Client: Which surface of the target does this minibinder cover?

Consultant: It covers a largely hydrophobic patch where a helix lies beside an exposed strand edge, and reaches over to a second helix and nearby loops. The target is a putative universal stress protein from Peptostreptococcaceae. All structures and effects here are computed predictions, unconfirmed by experiment.

Client: The target sequence is: MKVDTILVPVDGSEGSLLAIDTAKAIAQKFDSKIVLIHVVDVGTRGTMHEFYSYDPVVEEALIKRGEKLLDKEALKFEGMKVEKISLKGQAGDGIVTYVDENPVDLIVMATRGMTRVRRFFVGSVTNYVVHHSKVPVLAIPVE

The 64-residue starting binder is: MKEVYKFAKELLEAAPEPVKGALVKLPPLSEKGKKEGIIFLEIWKDKETGEVKMRLIEYEEKEQ

Co-folded model of the target and the binder:
């Protein structure tokens, strides 16, 4: 199995940082390209029960904050092949759509290890990605 | 299947020390509809020997 491209979702959490460190170590071993992805969630999608409220000033601020986060984390990959991707939308869907449309060999994510026997997923993003991804997902338990 | 185990072992061995274990979600092994859930390869370092151990785990979503 080859590991030419590793996708790492980034959200600034402590779990995200462990996933980044793990992906870096793997990429150094396999000489892989790293794709750091951040999905800006600009609010709840409109449904019959909810109305979506949009504020361009808030949206721009969230996008800029995500870009700064990507810039900060990309510094950990100095000297390596790294790409930064910023998307708008729901995180799980954005990650899966990117993998469907672009070359990715491995996704590295943190998960909130639960339960005694399974270290299983509780977060909705990781759960969504695991259920929909066509590529292997390395889930790193935190705690 | 040997290749999948070797791959998973290499991933855990590359990981930084705080990572004592991980789950690897495998791509579908079969093309047709599955009655099974999602299959994971659980990998970890044995506390007594330090060796990398592995087992298959089938995850089933609970309908509630």
């Amino acid at each position: 199995m080859k590991v030419d491209t590793i996708l790492v979702p980034v959200d600034g959490s402590e779990g995200s940082l462990l996933a980044i460190d793990t992906a870096k170590a793997i990429a150094q071993k396999f000489d892989s390209k790293i794709v750091l992805i951040h999905v800006v969630d600009v609010g709840t999608r409109g449904t019959m029960h909810e109305f979506y409220s949009y504020d361009p000033v808030v949206e721009e601020a969230l996008i800029k904050r995500g870009e700064k986060l990507l810039d900060k984390e990309a510094l950990k990959f100095e000297g390596m092949k790294v790409e930064k991707i910023s998307l708008k939308g729901q995180a799980g869907d954005g990650i899966v759509t990117y993998v469907d449309e672009n070359p990715v060999d491995l996704i590295v994510m943190a998960t909130r290890g639960m339960t005694r026997v399974r270290r299983f997923f509780v977060g909705s993003v990781t759960n969504y990605v695991v259920h929909h991804s066509k590529v292997p997902v390395l889930a790193i338990p935190v705690e | 299947m040997k290749e999948v185990y070797k791959f998973a072992k290499e991933l855990l061995e590359a990981a930084p020390e705080p990572v004592k274990g991980a789950l690897v979600k495998l791509p579908p092994l079969s093309e047709k509809g599955k009655k099974e859930g999602i299959i994971f390869l659980e990998i970890w370092k044995d506390k007594e020997t330090g060796e990398v151990k592995m087992r298959l785990i089938e995850y089933e979503e609970k309908e509630q």

How do they meet?

Consultant: The binder's helix and following loop rest against target residues including L18, I26, F30 and L138. Its first strand pairs with target V137 and A139 through backbone hydrogen bonds. Each candidate is compared with the parent, the best design so far, and mutations always refer to the binder.

Client: Binder K25 packs against target V130 and V137 and hydrogen bonds to the backbones of target V130 and S133. What does K25→R do?

Consultant: The modelled interface is essentially unchanged, so the parent stays. Arginine keeps the hydrogen bonds and the packing against target V137, suggesting that either long, basic side chain can do this job.

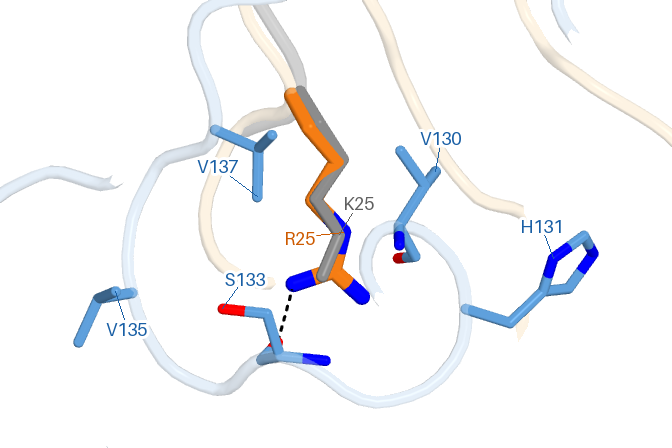
K25→R near target V130, S133 and V137, with the old side chain gray, the new one orange and target residues blue. The close-ups each come from a single predicted structure, whose polar contacts are dashed; the text follows the consensus of the predictions, so the two can differ.

Client: What about P27→F, at a loop proline with no stable target contact?

Consultant: It is expected to reduce affinity sharply. The binder can no longer be placed reliably on the target, so there are no contacts to explain the loss.

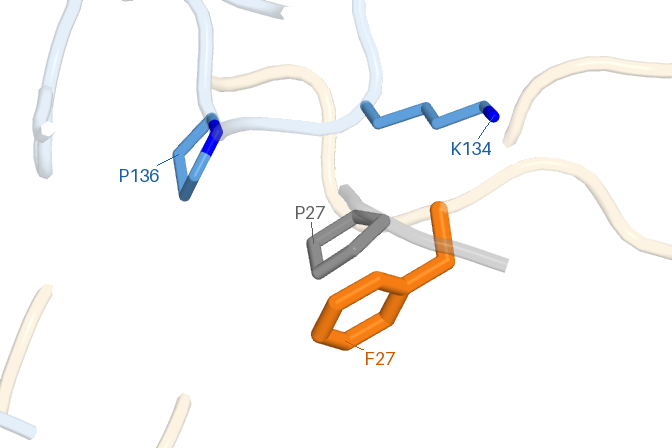
P27→F beside target K134 and P136.

Client: And P27→Y/I57→V? Like the proline, I57 in the third strand makes no lasting contact.

Consultant: The pair is computed to be highly unfavorable, again with an uncertain binding position. This candidate cannot tell us which mutation is responsible.

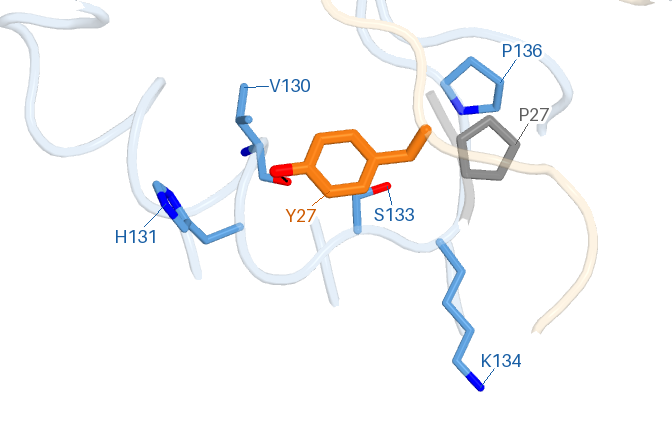
P27→Y with target V130, S133, K134 and P136.

Client: In the binder's first strand, G21 grazes target P141 and A22 rests on target L138, while Y59 in the third meets target F120. How does G21→F/A22→S/Y59→F fare?

Consultant: The modelled interface deteriorates, and no dependable arrangement emerges. A polar serine may suit the target leucine less than alanine does, but the three effects cannot be separated.

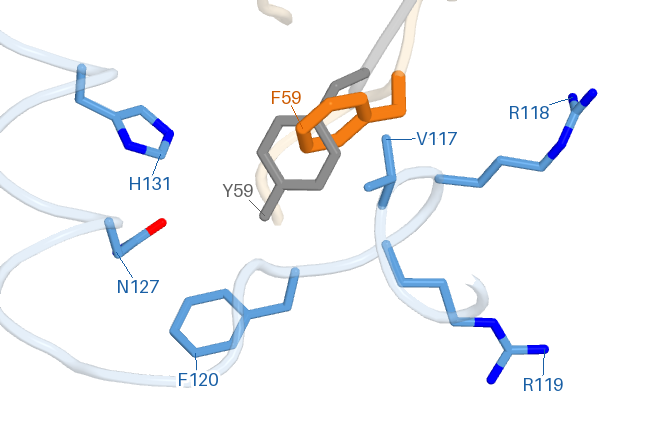
Y59→F among target R119, F120, N127 and H131.

Client: Consider K25→V/I38→S/F40→Y. K25 makes the hydrogen bonds described earlier. In the second strand, I38 contacts target V130 and H131, and F40 contacts target F121 and V130.

Consultant: This candidate is expected to enhance affinity and becomes the parent. V25 gives up the lysine's side-chain hydrogen bonds but still packs against target V130 and pairs with target V137. S38 has no regular contact, and Y40 only skims the surface. Binder L26 gains target P136, and binder P27 gains target K134 and V135. Valine's preference for strands may help seat this segment, though its contribution is not isolated.

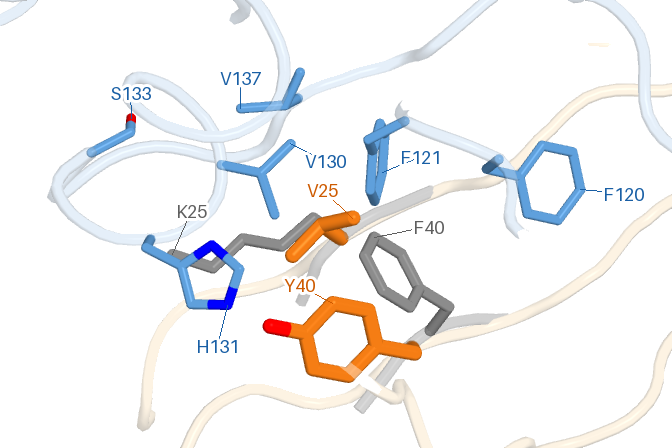
K25→V and F40→Y with target F121, V130, H131 and V137.

Client: What follows from E13→P/P18→L/E61→F on that parent? Helical E13 brushes target K29, loop residue P18 brushes target L18, and E61 in the third strand lies against target H131.

Consultant: The modelled interface deteriorates badly, leaving the binder's placement unresolved. Proline lacks the backbone hydrogen used in helical bonding and might disturb the end of the helix, but either accompanying mutation could also matter.

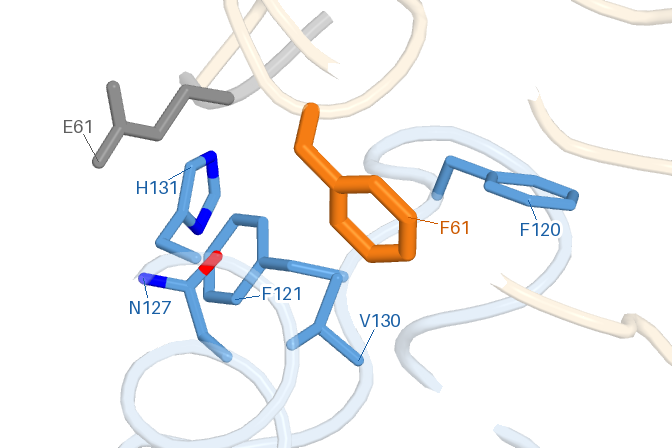
E61→F near target F121, N127 and H131.

Client: Binder Y59 now packs against target F121 and H131 and hydrogen bonds to target N127. What does Y59→F do alone?

Consultant: It is computed to be about neutral and is not kept. Phenylalanine loses those contacts and only grazes target R119, so the tyrosine's interactions appear dispensable.

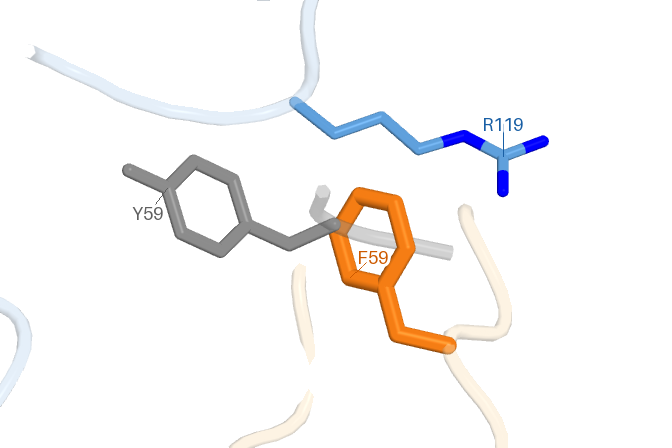
Y59→F near target R119, with the old binder overlaid on the new pose.

Client: How about P18→F/P27→I/E61→Q? P18 lightly touches target L18, P27 sits against target K134, V135 and P136, and E61 meets target H131.

Consultant: Together they are expected to reduce affinity. F18 packs against target L18 and D21, but I27 retains only target P136, and Q61 loses contact. The binder shifts, gaining packing through its P16 and L23 while losing contacts that include E10 with target F30 and L11 with target L138. The new packing apparently fails to make up for what is displaced.

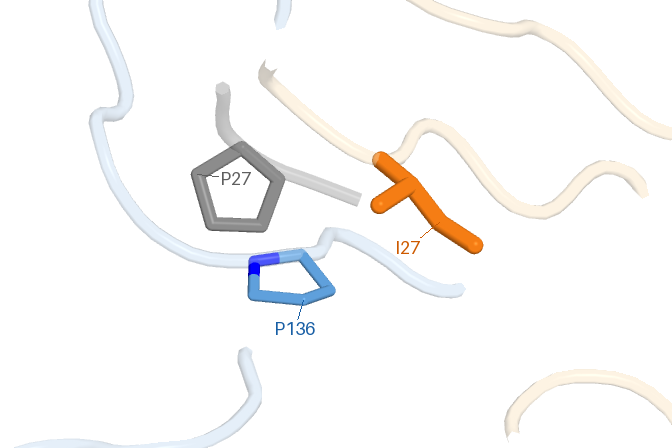
P27→I beside target P136, with the old binder superimposed on the new pose.

Client: Binder I57 makes only glancing contact with target F120 in this parent. What happens with I57→V?

Consultant: The mutation is computed to be strongly unfavorable. V57 has no persistent contact, and binder L11 loses target L138. Those changes hardly explain so large a penalty for one methyl group. Isoleucine might support the binder's own packing.

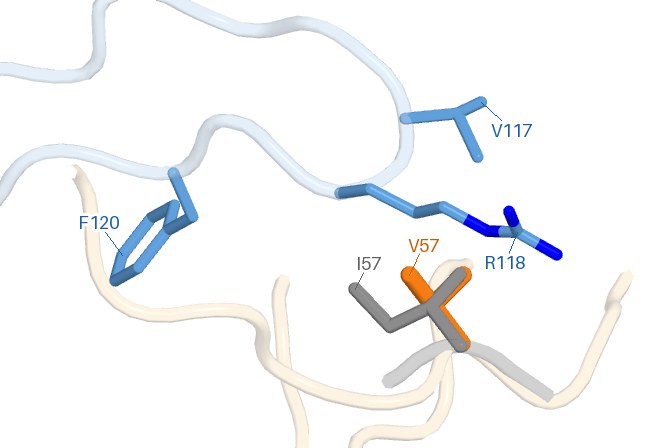
I57→V with target V117, R118 and F120.

Client: Binder S38 has no regular partner on the target. What does reverting it, S38→I, do?

Consultant: Predicted affinity holds about level, and serine stays. I38 regains target H131 and binder Y40 gains target F121, while binder Y59 loses target N127 and H131. These changes may cancel. The result also suggests that the earlier gain comes from K25→V, F40→Y or both.

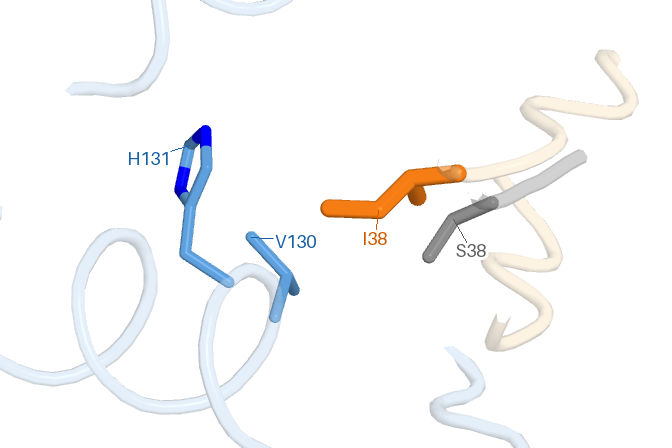
S38→I beside target V130 and H131.

Client: Take A14→Q/G21→F. A14 in the helix sits against target I26 and K29, and G21 just reaches target P141.

Consultant: The modelled interface deteriorates severely, with no trustworthy placement. Glutamine may be too large for the space where alanine meets the target helix, although the phenylalanine could also be responsible.

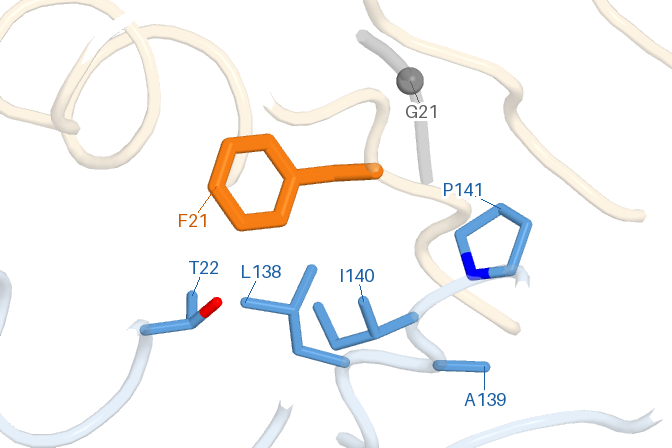
G21→F near target L138, A139, I140 and P141.

Client: What of L11→F/L23→R/E60→F? Helical L11 contacts target I26, L106 and L138. In the strands, L23 packs against target F121 and pairs with target A139, and E60 forms a salt bridge with target R119.

Consultant: This set is expected to reduce affinity greatly, and the bound arrangement is uncertain. Each mutation has a plausible cost: crowding a hydrophobic cluster, putting charge on a nonpolar contact, or removing a salt bridge. None can be singled out.

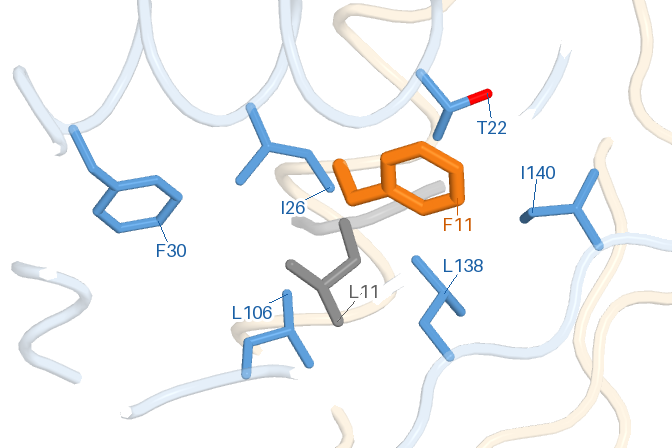
L11→F among target I26, F30, L106 and L138.

Client: And V19→Y/E63→D? Loop residue V19 lies against target L18 and I140, while E63 near the binder's end has no consistent contact.

Consultant: That is computed to be very unfavorable, and the binder finds no well-defined position. Tyrosine may overfill a site suited to a compact hydrophobic side chain, though the aspartate's effect is unknown.

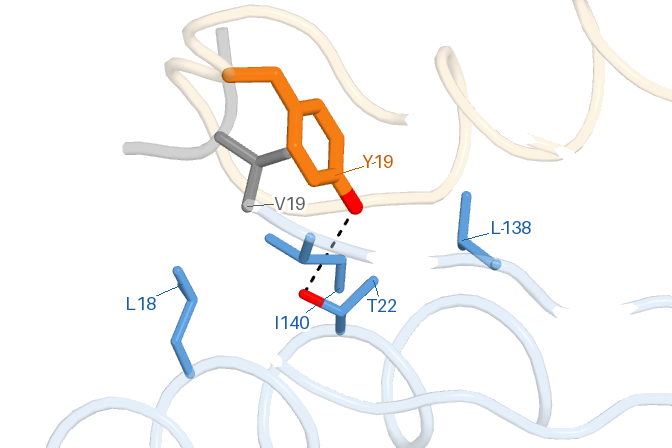
V19→Y with target L18, T22, L138 and I140.

Client: Binder P16, in the loop after the helix, rests on target D21 and T22. A22 skims target L138 through P141, and E61 meets target H131. What does P16→Y/A22→F/E61→Y give?

Consultant: The modelled interface deteriorates steeply. F22 packs against target L138 and I140, and Y61 against target N127 and H131, but Y16 has no stable contact. Binder V19 loses target L18 and I140, and binder E10 loses target F30. The larger rings seem to gain their contacts at the expense of the helix and loop.

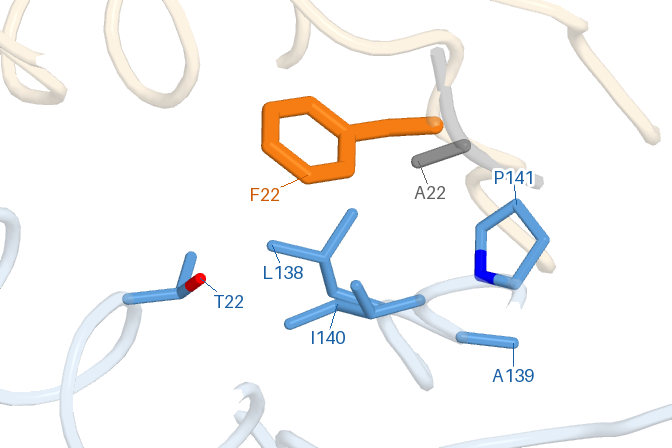
A22→F near target T22, L138 and I140.

Client: How does V4→I/A14→E compare? Both are in the helix, V4 without a lasting contact and A14 against target I26 and K29.

Consultant: It is expected to reduce affinity substantially, and no reliable complex is predicted. Glutamate could in principle pair with target K29, but both candidates that enlarge A14 fare poorly. That suggests a tight space, with the caveat that each carries a second mutation.

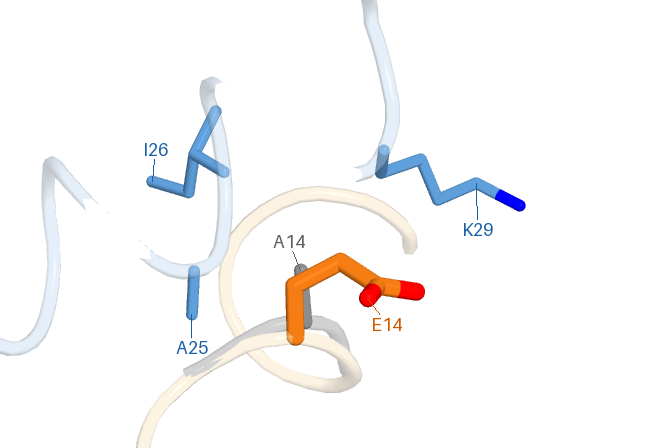
A14→E beside target A25, I26 and K29.

Client: What about G21→R, at the first-strand glycine that grazes target P141?

Consultant: The modelled interface improves, and this candidate becomes the parent. R21 packs against target M114 and P141, although binder L23 loses target F121. Arginine's long, flexible side chain probably reaches surface that glycine leaves uncovered. No new salt bridge appears, so packing is a likelier explanation than charge.

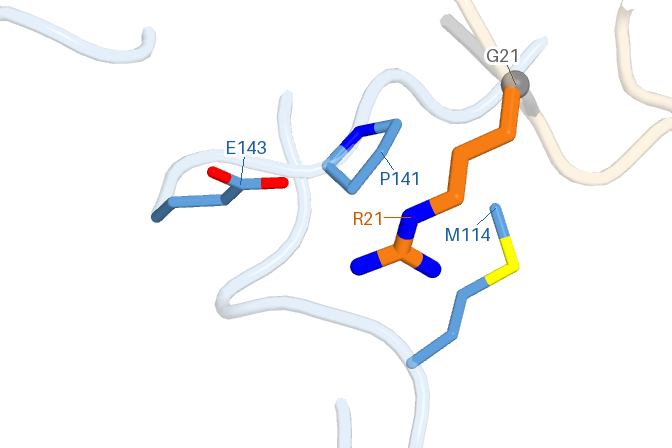
G21→R with target M114, P141 and E143.

Client: Consider P27→Y/E36→V, both in loops. P27 contacts target K134, V135 and P136, and E36 has no regular target partner.

Consultant: The pair is computed to be favorable and is carried forward. Y27 keeps the proline's contacts, adds target S133 and hydrogen bonds to the backbone of target V130. V36 makes no stable contact, but neighboring binder K35 now bonds to the backbone of target S133 and packs against target K134. Binder L23 regains target F121, while binder F7 loses target P136.

Tyrosine's hydroxyl may supply a bond that phenylalanine and isoleucine cannot, though V36 could also help by reshaping its loop. The earlier candidate with Y27 has a different parent and includes I57→V, which is strongly unfavorable in the prediction where it appears alone.

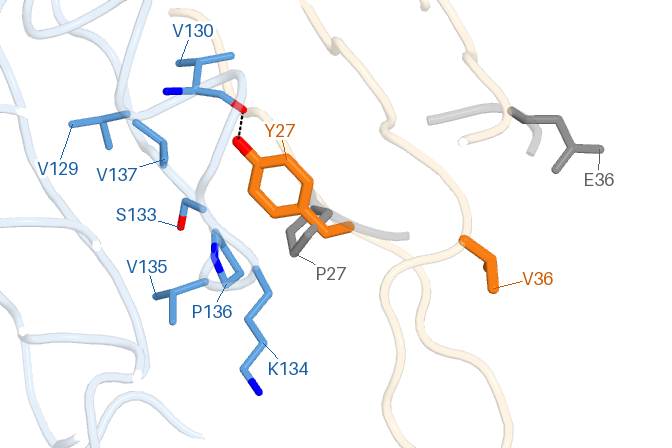
P27→Y/E36→V with target V130, S133, K134, V135 and P136.

Client: What does Y5→F/L23→I do? Helical Y5 has no persistent contact, and L23 now packs against target M114 and F121 while pairing with target A139.

Consultant: Expected affinity is much the same, so the parent stays. F5 remains without a partner, I23 preserves the leucine's contacts, and binder V25 gains target F121. Either branched hydrophobic residue seems to fit position 23.

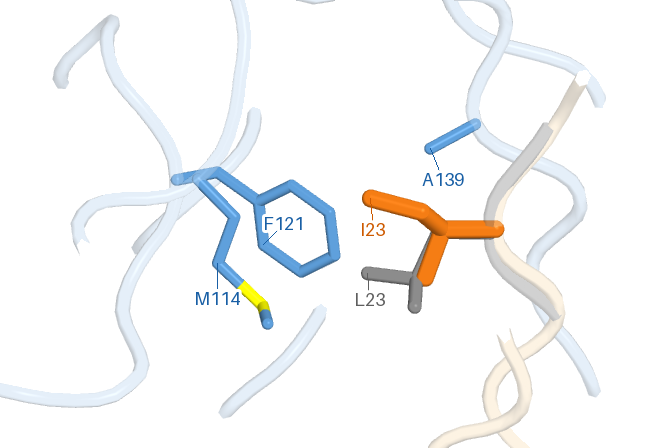
L23→I beside target M114, F121 and A139.

Client: Which design is best overall?

Consultant: The one carrying G21→R/K25→V/P27→Y/E36→V/I38→S/F40→Y. Its interface is confidently modelled, and the combination is expected to enhance affinity greatly over the start.

Its sequence is: MKEVYKFAKELLEAAPEPVKRALVVLYPLSEKGKKVGSIYLEIWKDKETGEVKMRLIEYEEKEQ

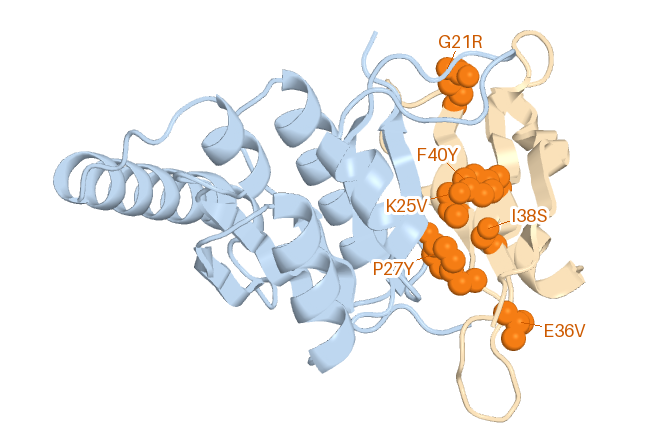
The final complex, with the target pale blue, the binder pale orange and side chains that differ from the start as orange spheres.

Client: What does this target want from a binder?

Consultant: The predictions favor a paired strand with closely fitted packing beside it. Binder positions 23 and 25 make the backbone bonds to target A139 and V137, with leucine or isoleucine at 23 and valine at 25. On either side, arginine at 21 reaches target P141, and tyrosine at 27, introduced together with V36, covers target S133 through P136 and bonds to the backbone of target V130.

Along the binder's helix and loop, hydrophobic F7 meets target M1 and V3, L11 meets target I26 and L106, and compact A14, P16 and V19 lie against the target helix. The predictions also favor keeping binder I57, which in the best design packs against target R119 beside a salt bridge from binder E58. Binder positions 38 and 59 appear more tolerant.

They disfavor shortening I57 and, on the starting design, phenylalanine at 27. Less certainly, because the mutations come in groups, they also disfavor larger side chains at 11, 14, 16, 19 and 22, phenylalanine at 21, proline at 13 and charge at 23. Added bulk is computed to pay off where it reaches neighboring surface while leaving the helix and paired strand in place.